Variants of a minibinder against sulfhydrogenase subunit beta

The target was the bacterial sulfhydrogenase subunit beta, also called sulfur reductase.

Target sequence: MSLRIMPKGALKAWVTRLQSRQFKVVGPKSLHGQYIFDEITDPNDLVLDYPTSVLPPKKFLLPPRETLFRFNARTMESHAEITVEPLIIFGVHTCDMHAIALLDKVHNTGYADQHYKAHRAATYLVSIECLKPCMEGSFCKSMGTLTVPEAFDLHLTDLGSDYAVDVGSEKGEELLEGFSSVWEPTESDYERVNNVMAAKWPHFSYRLECDVTELPDLLSISQKSPLWDELGERCLACGMCTKVCPTCYCFDVTDEIDLNLEKGERVRTWDSCQIEKFAVVAGGHNFRSSRALRQRHRFMRKGKYQYEAFGLMGCVGCGRCAAACLVHITPVDTFNELYRMRQSAKAVPQPQIKEPQP

Starting binder sequence: MEINLKGKSREEIRKIVLKRAKVVGLSIERVFGHVLKTYGVDRVMKVYKRYKREKGKIQSEEELYLDTIVEVLHKEGTNQRI

Folding the sequences together gives this model.
């Protein structure tokens, strides 16, 4: 374990030094009583003690709108457009770090995404230990995302007057290089880390009634659940749940040609699988049933399909989709209701005789 | 759901650690780092160094970490912090 200590009072000087080294610094900042990831030009704007941001830091790796190619419409000559700069994202919560780990796998499986890979390679991640729950809808403890994955370059733990700094990579060491307000931990500092880590755990609740390891199997038997129709009747088809989700990567690709019909660009923009596209079918169509199928697909992806495809769970327990849903369709309520329905189908009093362990 | 480790054998705890680490996307090294911070660096390193002396020529670092994790969790018993 490569641990350092930095006083909190040194944070602004550290950010200023990184900016002078031509890094673009991004991190949480306050906006109208909420928090967003944005460029930090004034180090005083950086907030490391914050609840879940409105949008995840995903936009710096997978931008909402990105030109992929430019081409000449007359000759059809084209070239990939990849614009990147050294970028540091500060204050990434552990759940968002798990989400980035999934995005890394998604964009390196099959045909690698050269634009994502370029953004990711130029990006430095400074994650932070979560010491308190973010919001009512958050359930990261249930999803196992309170423990930081191997995706960080530096990981900060707030000790009160200081940060403990865990160095996760050579890129992380580069961020500390030559900074004078960083020192080796004493035995007392290790005790402070232990005390903070041990004390935080009771602040988080298990919100899922099943264990996270059961979720893929639970969803496998739930495809025909009447719950999906209930959700479909409530769903507004607004798409906000996927737009705020740190592991959603649906997008649309279009070609845009200038008014002179001489130059064009291929552009990628975020899309949502929850927005009902107009479709005309013979014999009529029940739009509530269509919304039911899209909600089923969303929860199947987040609790099963992304895990099967990439080895990482799609839901990280951040709670953003719960906060964004006007009709309060949430992962916790959905997974727990499916679990209760399964347990009700087994509702014979349980003797000491047990089924074999899964 | 909270997993109660009280009364579980080391082999049962080992299976739980491996299954949960896989599902949540954590390497055994990351789990070991979490256990170090949560249960005390000096205490955990004492256990690790004993396993390193006893088995270090035969087992990988990952296996030594896992043995250490399992012993620390087994001794703590009642609350899983993973």
């Amino acid at each position: 374990m490569s641990l350092r200590i930095m006083p909190k009072g040194a944070l602004k000087a550290w950010v200023t030094r990184l900016q002078s080294r031509q890094f673009k610094v991004v991190g949480p900042k306050s906006l109208h009583g909420q928090y967003i990831f944005d460029e930090i030009t004034d180090p005083n704007d950086l907030v490391l003690d914050y609840p879940t941001s409105v949008l995840p830091p995903k936009k710096f790796l997978l931008p909402p709108r990105e030109t992929l190619f430019r081409f000449n419409a007359r000759t059809m000559e084209s070239h990939a457009e990849i614009t990147v700069e050294p970028l540091i994202i500060f204050g990434v919560h552990t759940c968002d770090m798990h989400a980035i780990a999934l995005l890394d796998k998604v964009h390196n499986t099959g045909y690698a995404d050269q634009h994502y890979k370029a953004h990711r390679a130029a990006t430095y991640l400074v994650s932070i230990e979560c010491l308190k729950p973010c919001m009512e809808g958050s359930f990261c403890k249930s999803m196992g995302t309170l423990t930081v994955p191997e995706a960080f370059d530096l990981h900060l733990t707030d000790l009160g007057s200081d940060y403990a700094v865990d160095v996760g990579s050579e890129k992380g060491e580069e961020l500390l290089e030559g900074f004078s307000s960083v020192w080796e931990p004493t035995e007392s500092d290790y005790e402070r880390v232990n005390n903070v880590m041990a004390a935080k755990w009771p602040h988080f609740s298990y919100r899922l009634e099943c264990d996270v390891t059961e979720l893929p199997d639970l969803l496998s038997i739930s495809q025909k659940s009447p719950l999906w129709d209930e959700l479909g009747e409530r769903c507004l088809a607004c798409g906000m749940c996927t737009k705020v989700c740190p592991t959603c990567y649906c997008f649309d690709v279009t070609d845009e040609i200038d008014l002179n019909l001489e130059k064009g660009e291929r552009v990628r923009t975020w899309d949502s699988c929850q927005i009902e596209k107009f479709a005309v079918v013979a014999g009529g169509h029940n739009f509530r049933s269509s919304r039911a199928l899209r909600q089923r697909h969303r929860f199947m992806r987040k609790g099963k399909y992304q895990y099967e495809a990439f080895g990482l769970m799609g839901c990280v327990g951040c709670g953003r989709c719960a906060a964004a849903c006007l009709v309060h369709i949430t992962p916790v309520d959905t997974f727990n209701e499916l679990y209760r329905m399964r347990q009700s189908a087994k509702a014979v009093p349980q003797p000491q005789i047990k089924e074999p362990q899964p | 759901m909270e997993i109660n480790l009280k009364g579980k054998s080391r082999e049962e705890i080992r299976k739980i650690v491996l299954k949960r680490a896989k599902v949540v996307g954590l390497s055994i090294e990351r789990v070991f780092g979490h256990v170090l911070k949560t249960y005390g660096v000096d205490r955990v390193m004492k256990v690790y160094k004993r396993y390193k002396r006893e088995k270090g020529k035969i087992q990988s670092e990952e296996e030594l970490y896992l043995d250490t994790i399992v012993e620390v969790l087994h001794k703590e018993g009642t609350n899983q912090r993973i």

The structures and outcomes described here were computed from a structural model, so they are plausible predictions that no measurement has confirmed.

The first mutant was V23A+V24L. In the starting design, which served as the parent, both valines sat in the first helix. V23 rested against target V212, T213 and M313, while V24 touched target G144 and made a backbone hydrogen bond to target H98. The pair was computed to be strongly unfavorable, with no reliable placement on the target. Alanine may have left a hydrophobic patch underfilled, or leucine may have fitted poorly, but the two effects could not be separated.

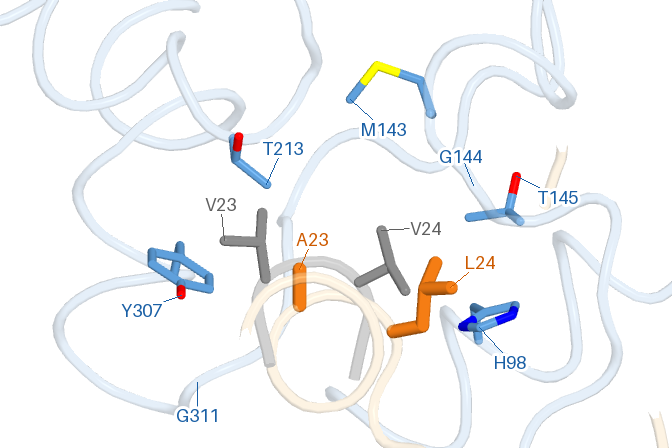
V23A+V24L near target H98, G144 and T213, with old side chains in gray, new ones in orange and target residues in blue. These views use one predicted model apiece and draw its polar contacts as dashes; the text counts only contacts that most of the models share.

R30M changed the binder's second helix, where the arginine lay along target P149, E150 and F152 and formed a salt bridge with target D166. This mutation was computed to be very unfavorable, and the binding mode became uncertain. Methionine is long and flexible but uncharged, which suggested that the charge mattered on this acidic surface.

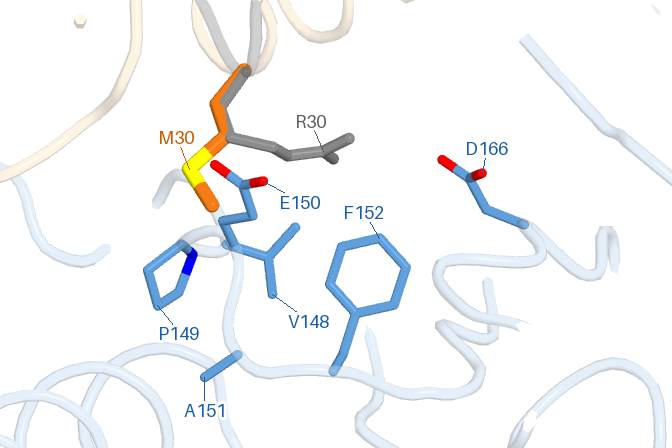
R30M beside target P149, E150, F152 and D166.

R30I replaced the same arginine, the partner of target D166, with a branched hydrophobic residue. It was computed to be far less favorable than the parent and gave no dependable complex. Hydrophobic contact with target P149 and F152 apparently could not stand in for the salt bridge.

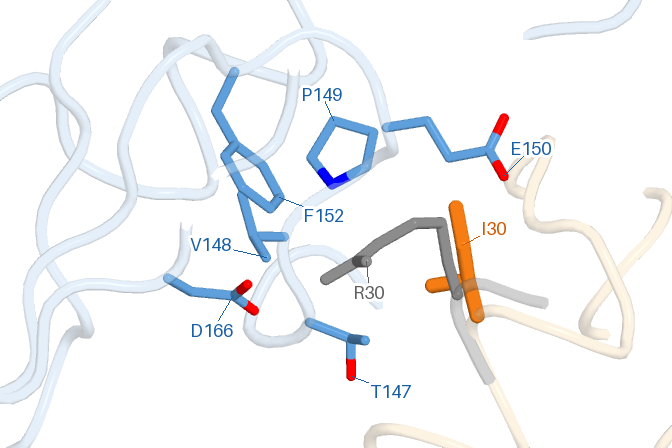
R30I among target P149, E150, F152 and D166.

G25W+S27K altered the loop between the binder's first two helices. G25 had only grazed target H98, P149 and L312, and S27 had just reached target E150. The result was computed to be highly unfavorable, leaving the binder's position unresolved. Lysine might have suited the nearby glutamate, whereas tryptophan could have crowded the interface or strained a turn that needed glycine. Neither was tested alone.

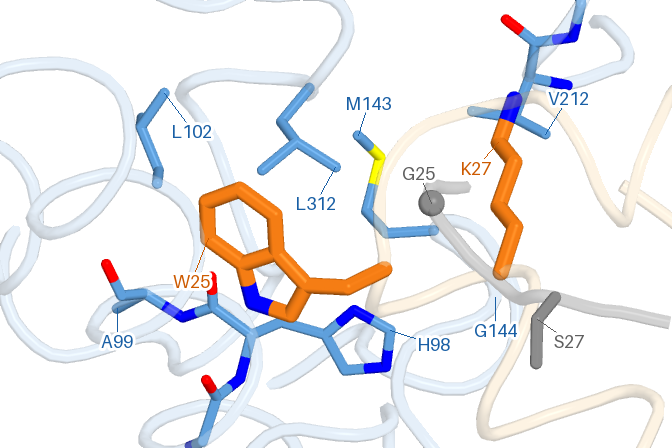
G25W+S27K with target H98, M143, G144 and L312.

Next came R20A, in the first helix, where the arginine formed a salt bridge with target D211. Alanine was computed to be unfavorable by a wide margin, and no trustworthy arrangement emerged. The likely cause was the loss of that charge pair, which a methyl group cannot supply.

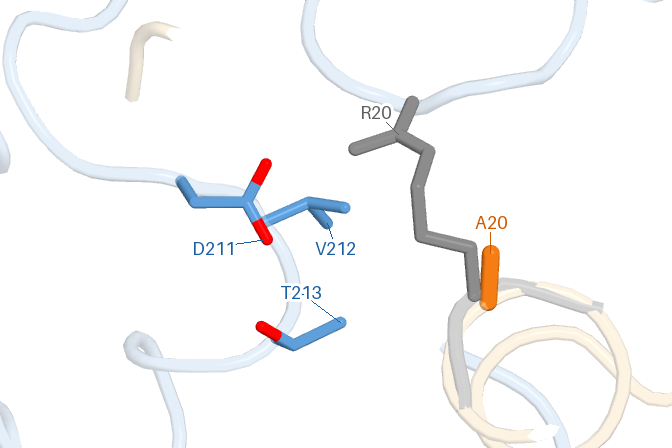
R20A facing target D211, V212 and T213.

L26N+R30L changed a loop leucine nestled against target H98, T147 and P149, together with the arginine that paired with target D166. The combination was computed to be strongly unfavorable, and its contacts could not be assigned. Losing R30 could have been enough, judging from the single mutants, so the cost of a polar residue at position 26 remained unknown.

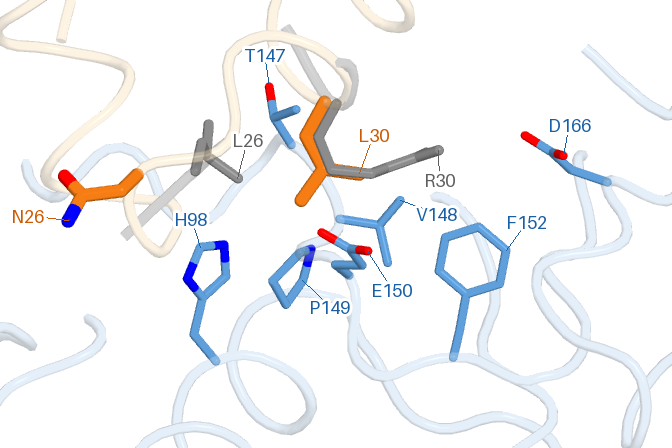
L26N+R30L near target H98, T147, P149 and D166.

K22V replaced a lysine in the first helix that made only glancing contact with target Y307 and G311. It was computed to be very unfavorable, with no well-defined complex. Such light contacts did not explain the result, although valine's low preference for helices may have contributed.

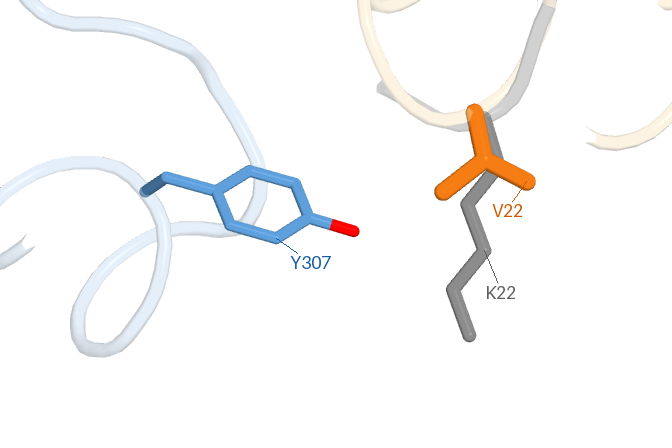
K22V beside target Y307.

In E2Y+V23I, one mutation fell near the binder's amino terminus, where E2 leaned on target Y206. The other enlarged the valine facing target V212, T213 and M313. Together they were computed to be highly unfavorable, and the binder could not be placed reliably. Extra bulk at either site, or the lost negative charge, might have been responsible.

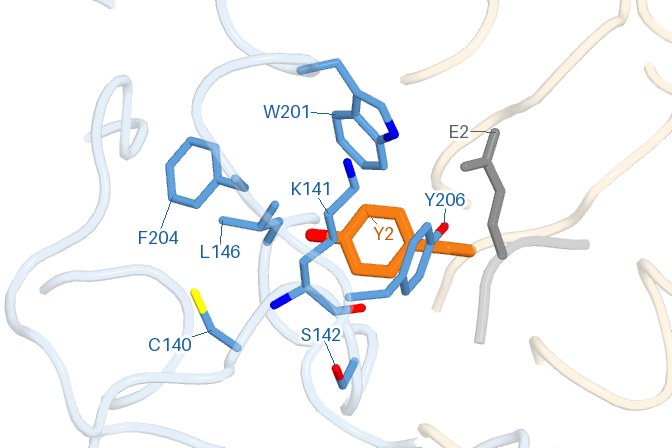
E2Y near target L146, W201, F204 and Y206.

M1P changed the binder's first residue, whose backbone was hydrogen bonded to the backbones of target L208 and C210. Proline was computed to be favorable, and this mutant became the parent. P1 sat against target E209, C210 and D211 without those bonds, and a backbone hydrogen bond from binder G40 to target N194 also disappeared. The ring's packing and rigidity may have outweighed these losses.

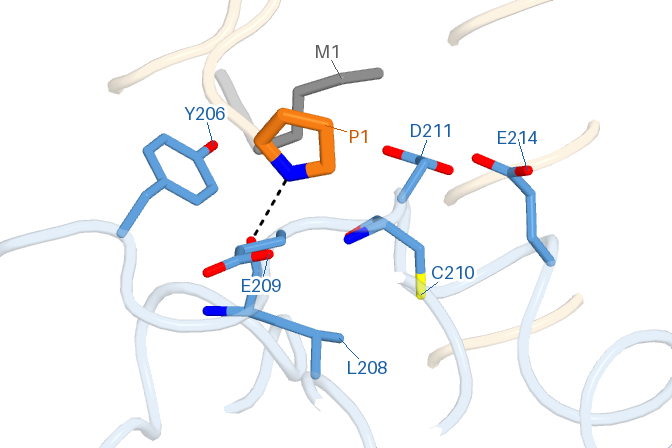
M1P along target L208, E209, C210 and D211.

On that parent, G40D added a side chain in the loop before the third helix, where glycine only brushed target N194. The mutation was computed to be strongly unfavorable and yielded no credible binding mode. The turn may have needed glycine's backbone freedom, since the sparse contact offered little explanation.

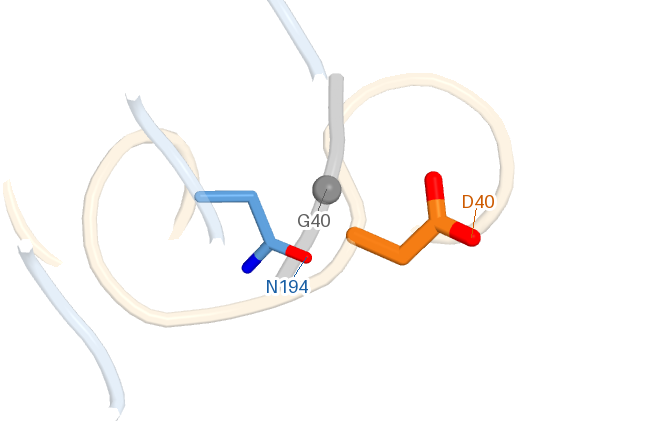
G40D beside target N194.

E2L replaced only the glutamate that lay against target Y206. Leucine was computed to be much less favorable, and the complex was poorly determined. A hydrophobic residue might seem a natural neighbor for tyrosine, but this exposed terminus perhaps needed a polar or acidic one. That reading also fitted the earlier mutant containing E2Y.

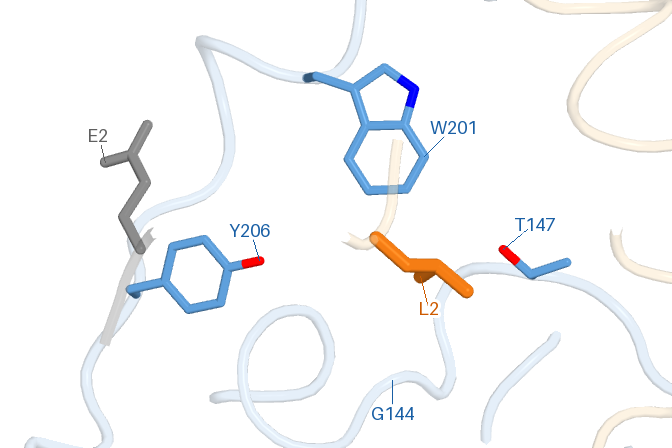
E2L with target T147, W201 and Y206.

V41F enlarged a residue in the third helix that touched target Y190. The change was computed to be favorable and was carried forward alongside P1. F41 kept the contact with target Y190 and gained a backbone hydrogen bond to target N194. The aromatic ring probably covered more of this target helix and may have settled the binder's backbone against it.

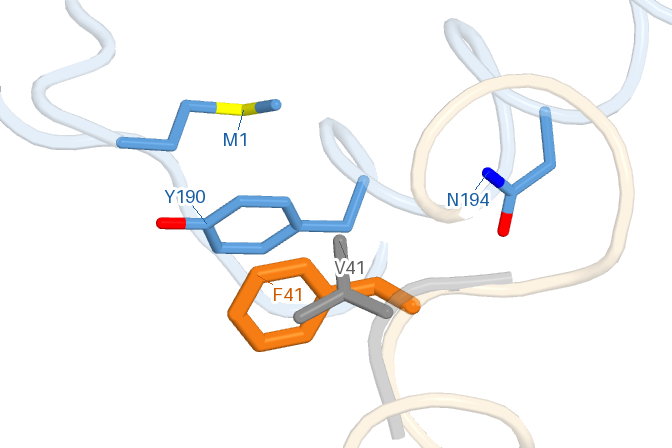
V41F near target M1, Y190 and N194.

G25M+H34M introduced two methionines. In the parent, G25 lay at the edge of target P149 and L312, while H34, in the second helix, pressed against target T147 and W201. This mutant was computed to be very unfavorable, with no reliable docking. As with the earlier tryptophan, a side chain at position 25 may have disturbed the loop, though losing the histidine ring could also have mattered.

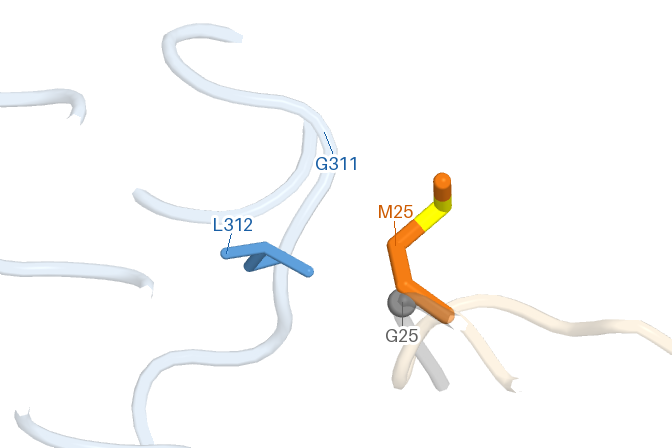
G25M beside target G311 and L312.

K37W exchanged a lysine in the second helix that stretched across target M1, V193 and M197. That lysine also made a salt bridge with target D166 and a backbone hydrogen bond to target N194. Tryptophan was computed to be unfavorable by a large margin, leaving the interface undefined. The site seemed to suit a slender chain with a charged tip, and a broad, neutral ring offered neither feature.

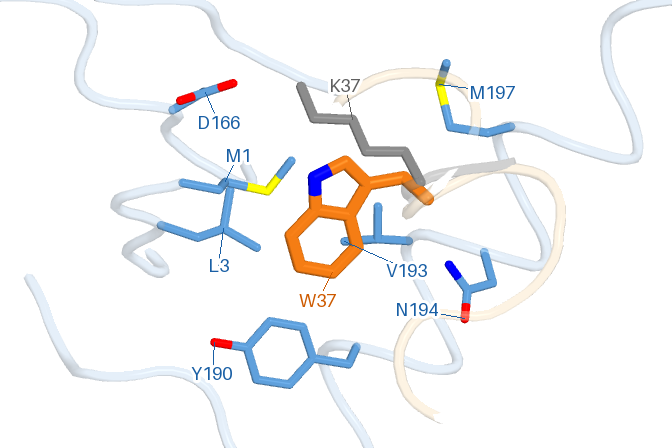
K37W among target M1, D166, V193, N194 and M197.

V24I added one carbon to the valine that touched target G144 and bonded through its backbone to target H98. The effect was computed to be roughly neutral, so the parent kept valine. Isoleucine preserved both interactions, and binder R20 gained contact with target T213. A backbone bond need not depend on the side chain, which may explain why a similarly branched residue was tolerated.

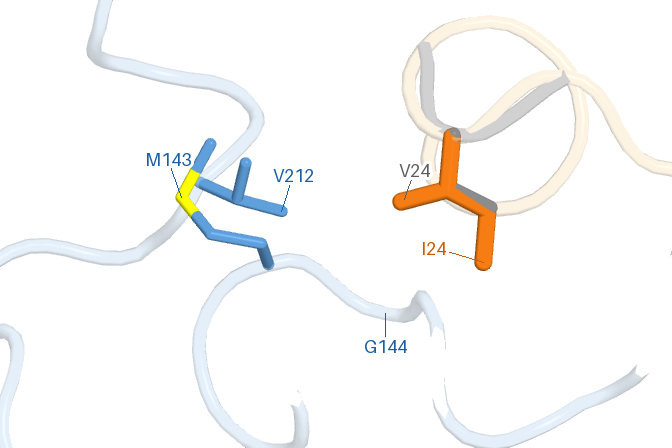
V24I against target M143, G144 and V212.

P1M+R81V changed both ends of the binder. P1 had rested on target E209 and C210, and R81 on target A198 and W201. The pair was computed to be favorable and became the parent. Binder M1 regained its backbone bonds with target L208 and C210 and lay against target C210 and D211, while V81 made a backbone hydrogen bond to target T147.

The surrounding contacts shifted too. Target W201 lost its contact with binder H34 but gained one with binder Q80 and a backbone hydrogen bond with binder N79, and binder R20 met target T213. Because proline had earlier been preferred to methionine, the rearranged tail was a plausible source of the gain, but R81V was never tested alone.

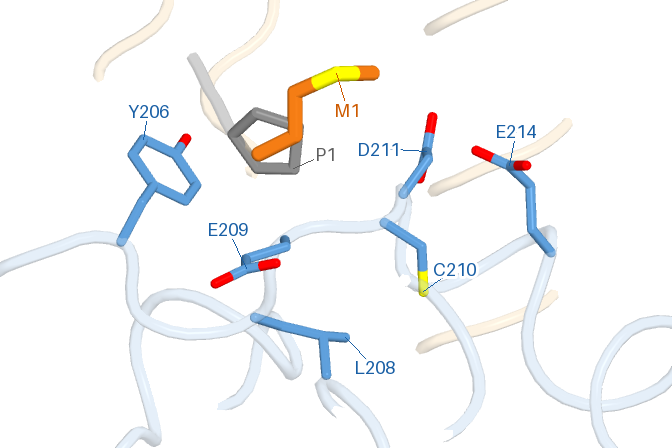
P1M along target L208, E209, C210 and D211.

R20I replaced the arginine that now both paired with target D211 and leaned on target T213. Isoleucine was computed to be strongly unfavorable, and no convincing complex remained. Taken with R20A, this suggested that the position needed charge and reach, which neither a small nor a larger hydrophobic residue provided.

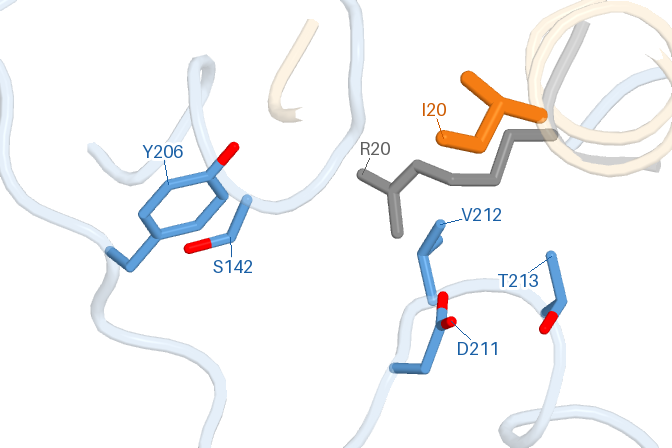
R20I facing target D211, V212 and T213.

The best design overall was therefore V41F+R81V relative to the start, with methionine restored at position 1. It was computed to be far more favorable than the starting design, and its interface was predicted with confidence.

Final binder sequence: MEINLKGKSREEIRKIVLKRAKVVGLSIERVFGHVLKTYGFDRVMKVYKRYKREKGKIQSEEELYLDTIVEVLHKEGTNQVI

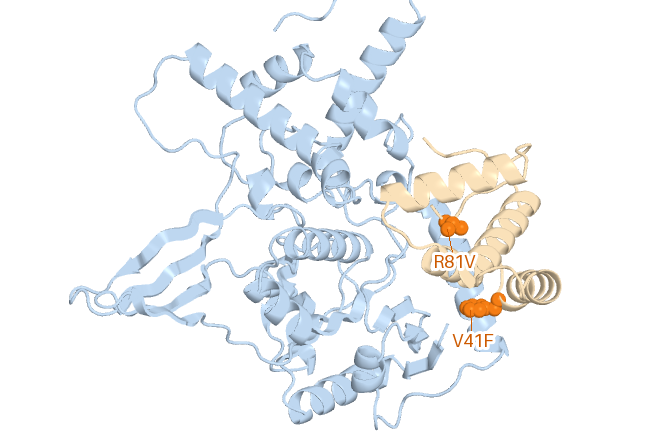
The whole final complex, with the target in pale blue, the binder in pale orange and the side chains of V41F+R81V as orange spheres.

For this target, the predictions favored long, positively charged side chains at binder positions 20, 30 and 37, with R20 meeting target D211, and R30 and K37 sharing target D166. They also favored an aromatic residue at position 41, against target Y190. Binder V23 and L26 supplied further hydrophobic packing, although neither was changed alone, and position 24 accepted valine or isoleucine. Position 1 accommodated methionine or proline along the target loop around C210, and the preferred tail carried valine at 81 and made backbone bonds to target T147 and W201.

The predictions argued against trading the salt bridges for hydrophobic residues, and against leucine at position 2, valine at 22 or aspartate at 40. Less directly, they also disfavored bulky replacements for binder G25. Even residues that made little contact with the target were not necessarily free to change.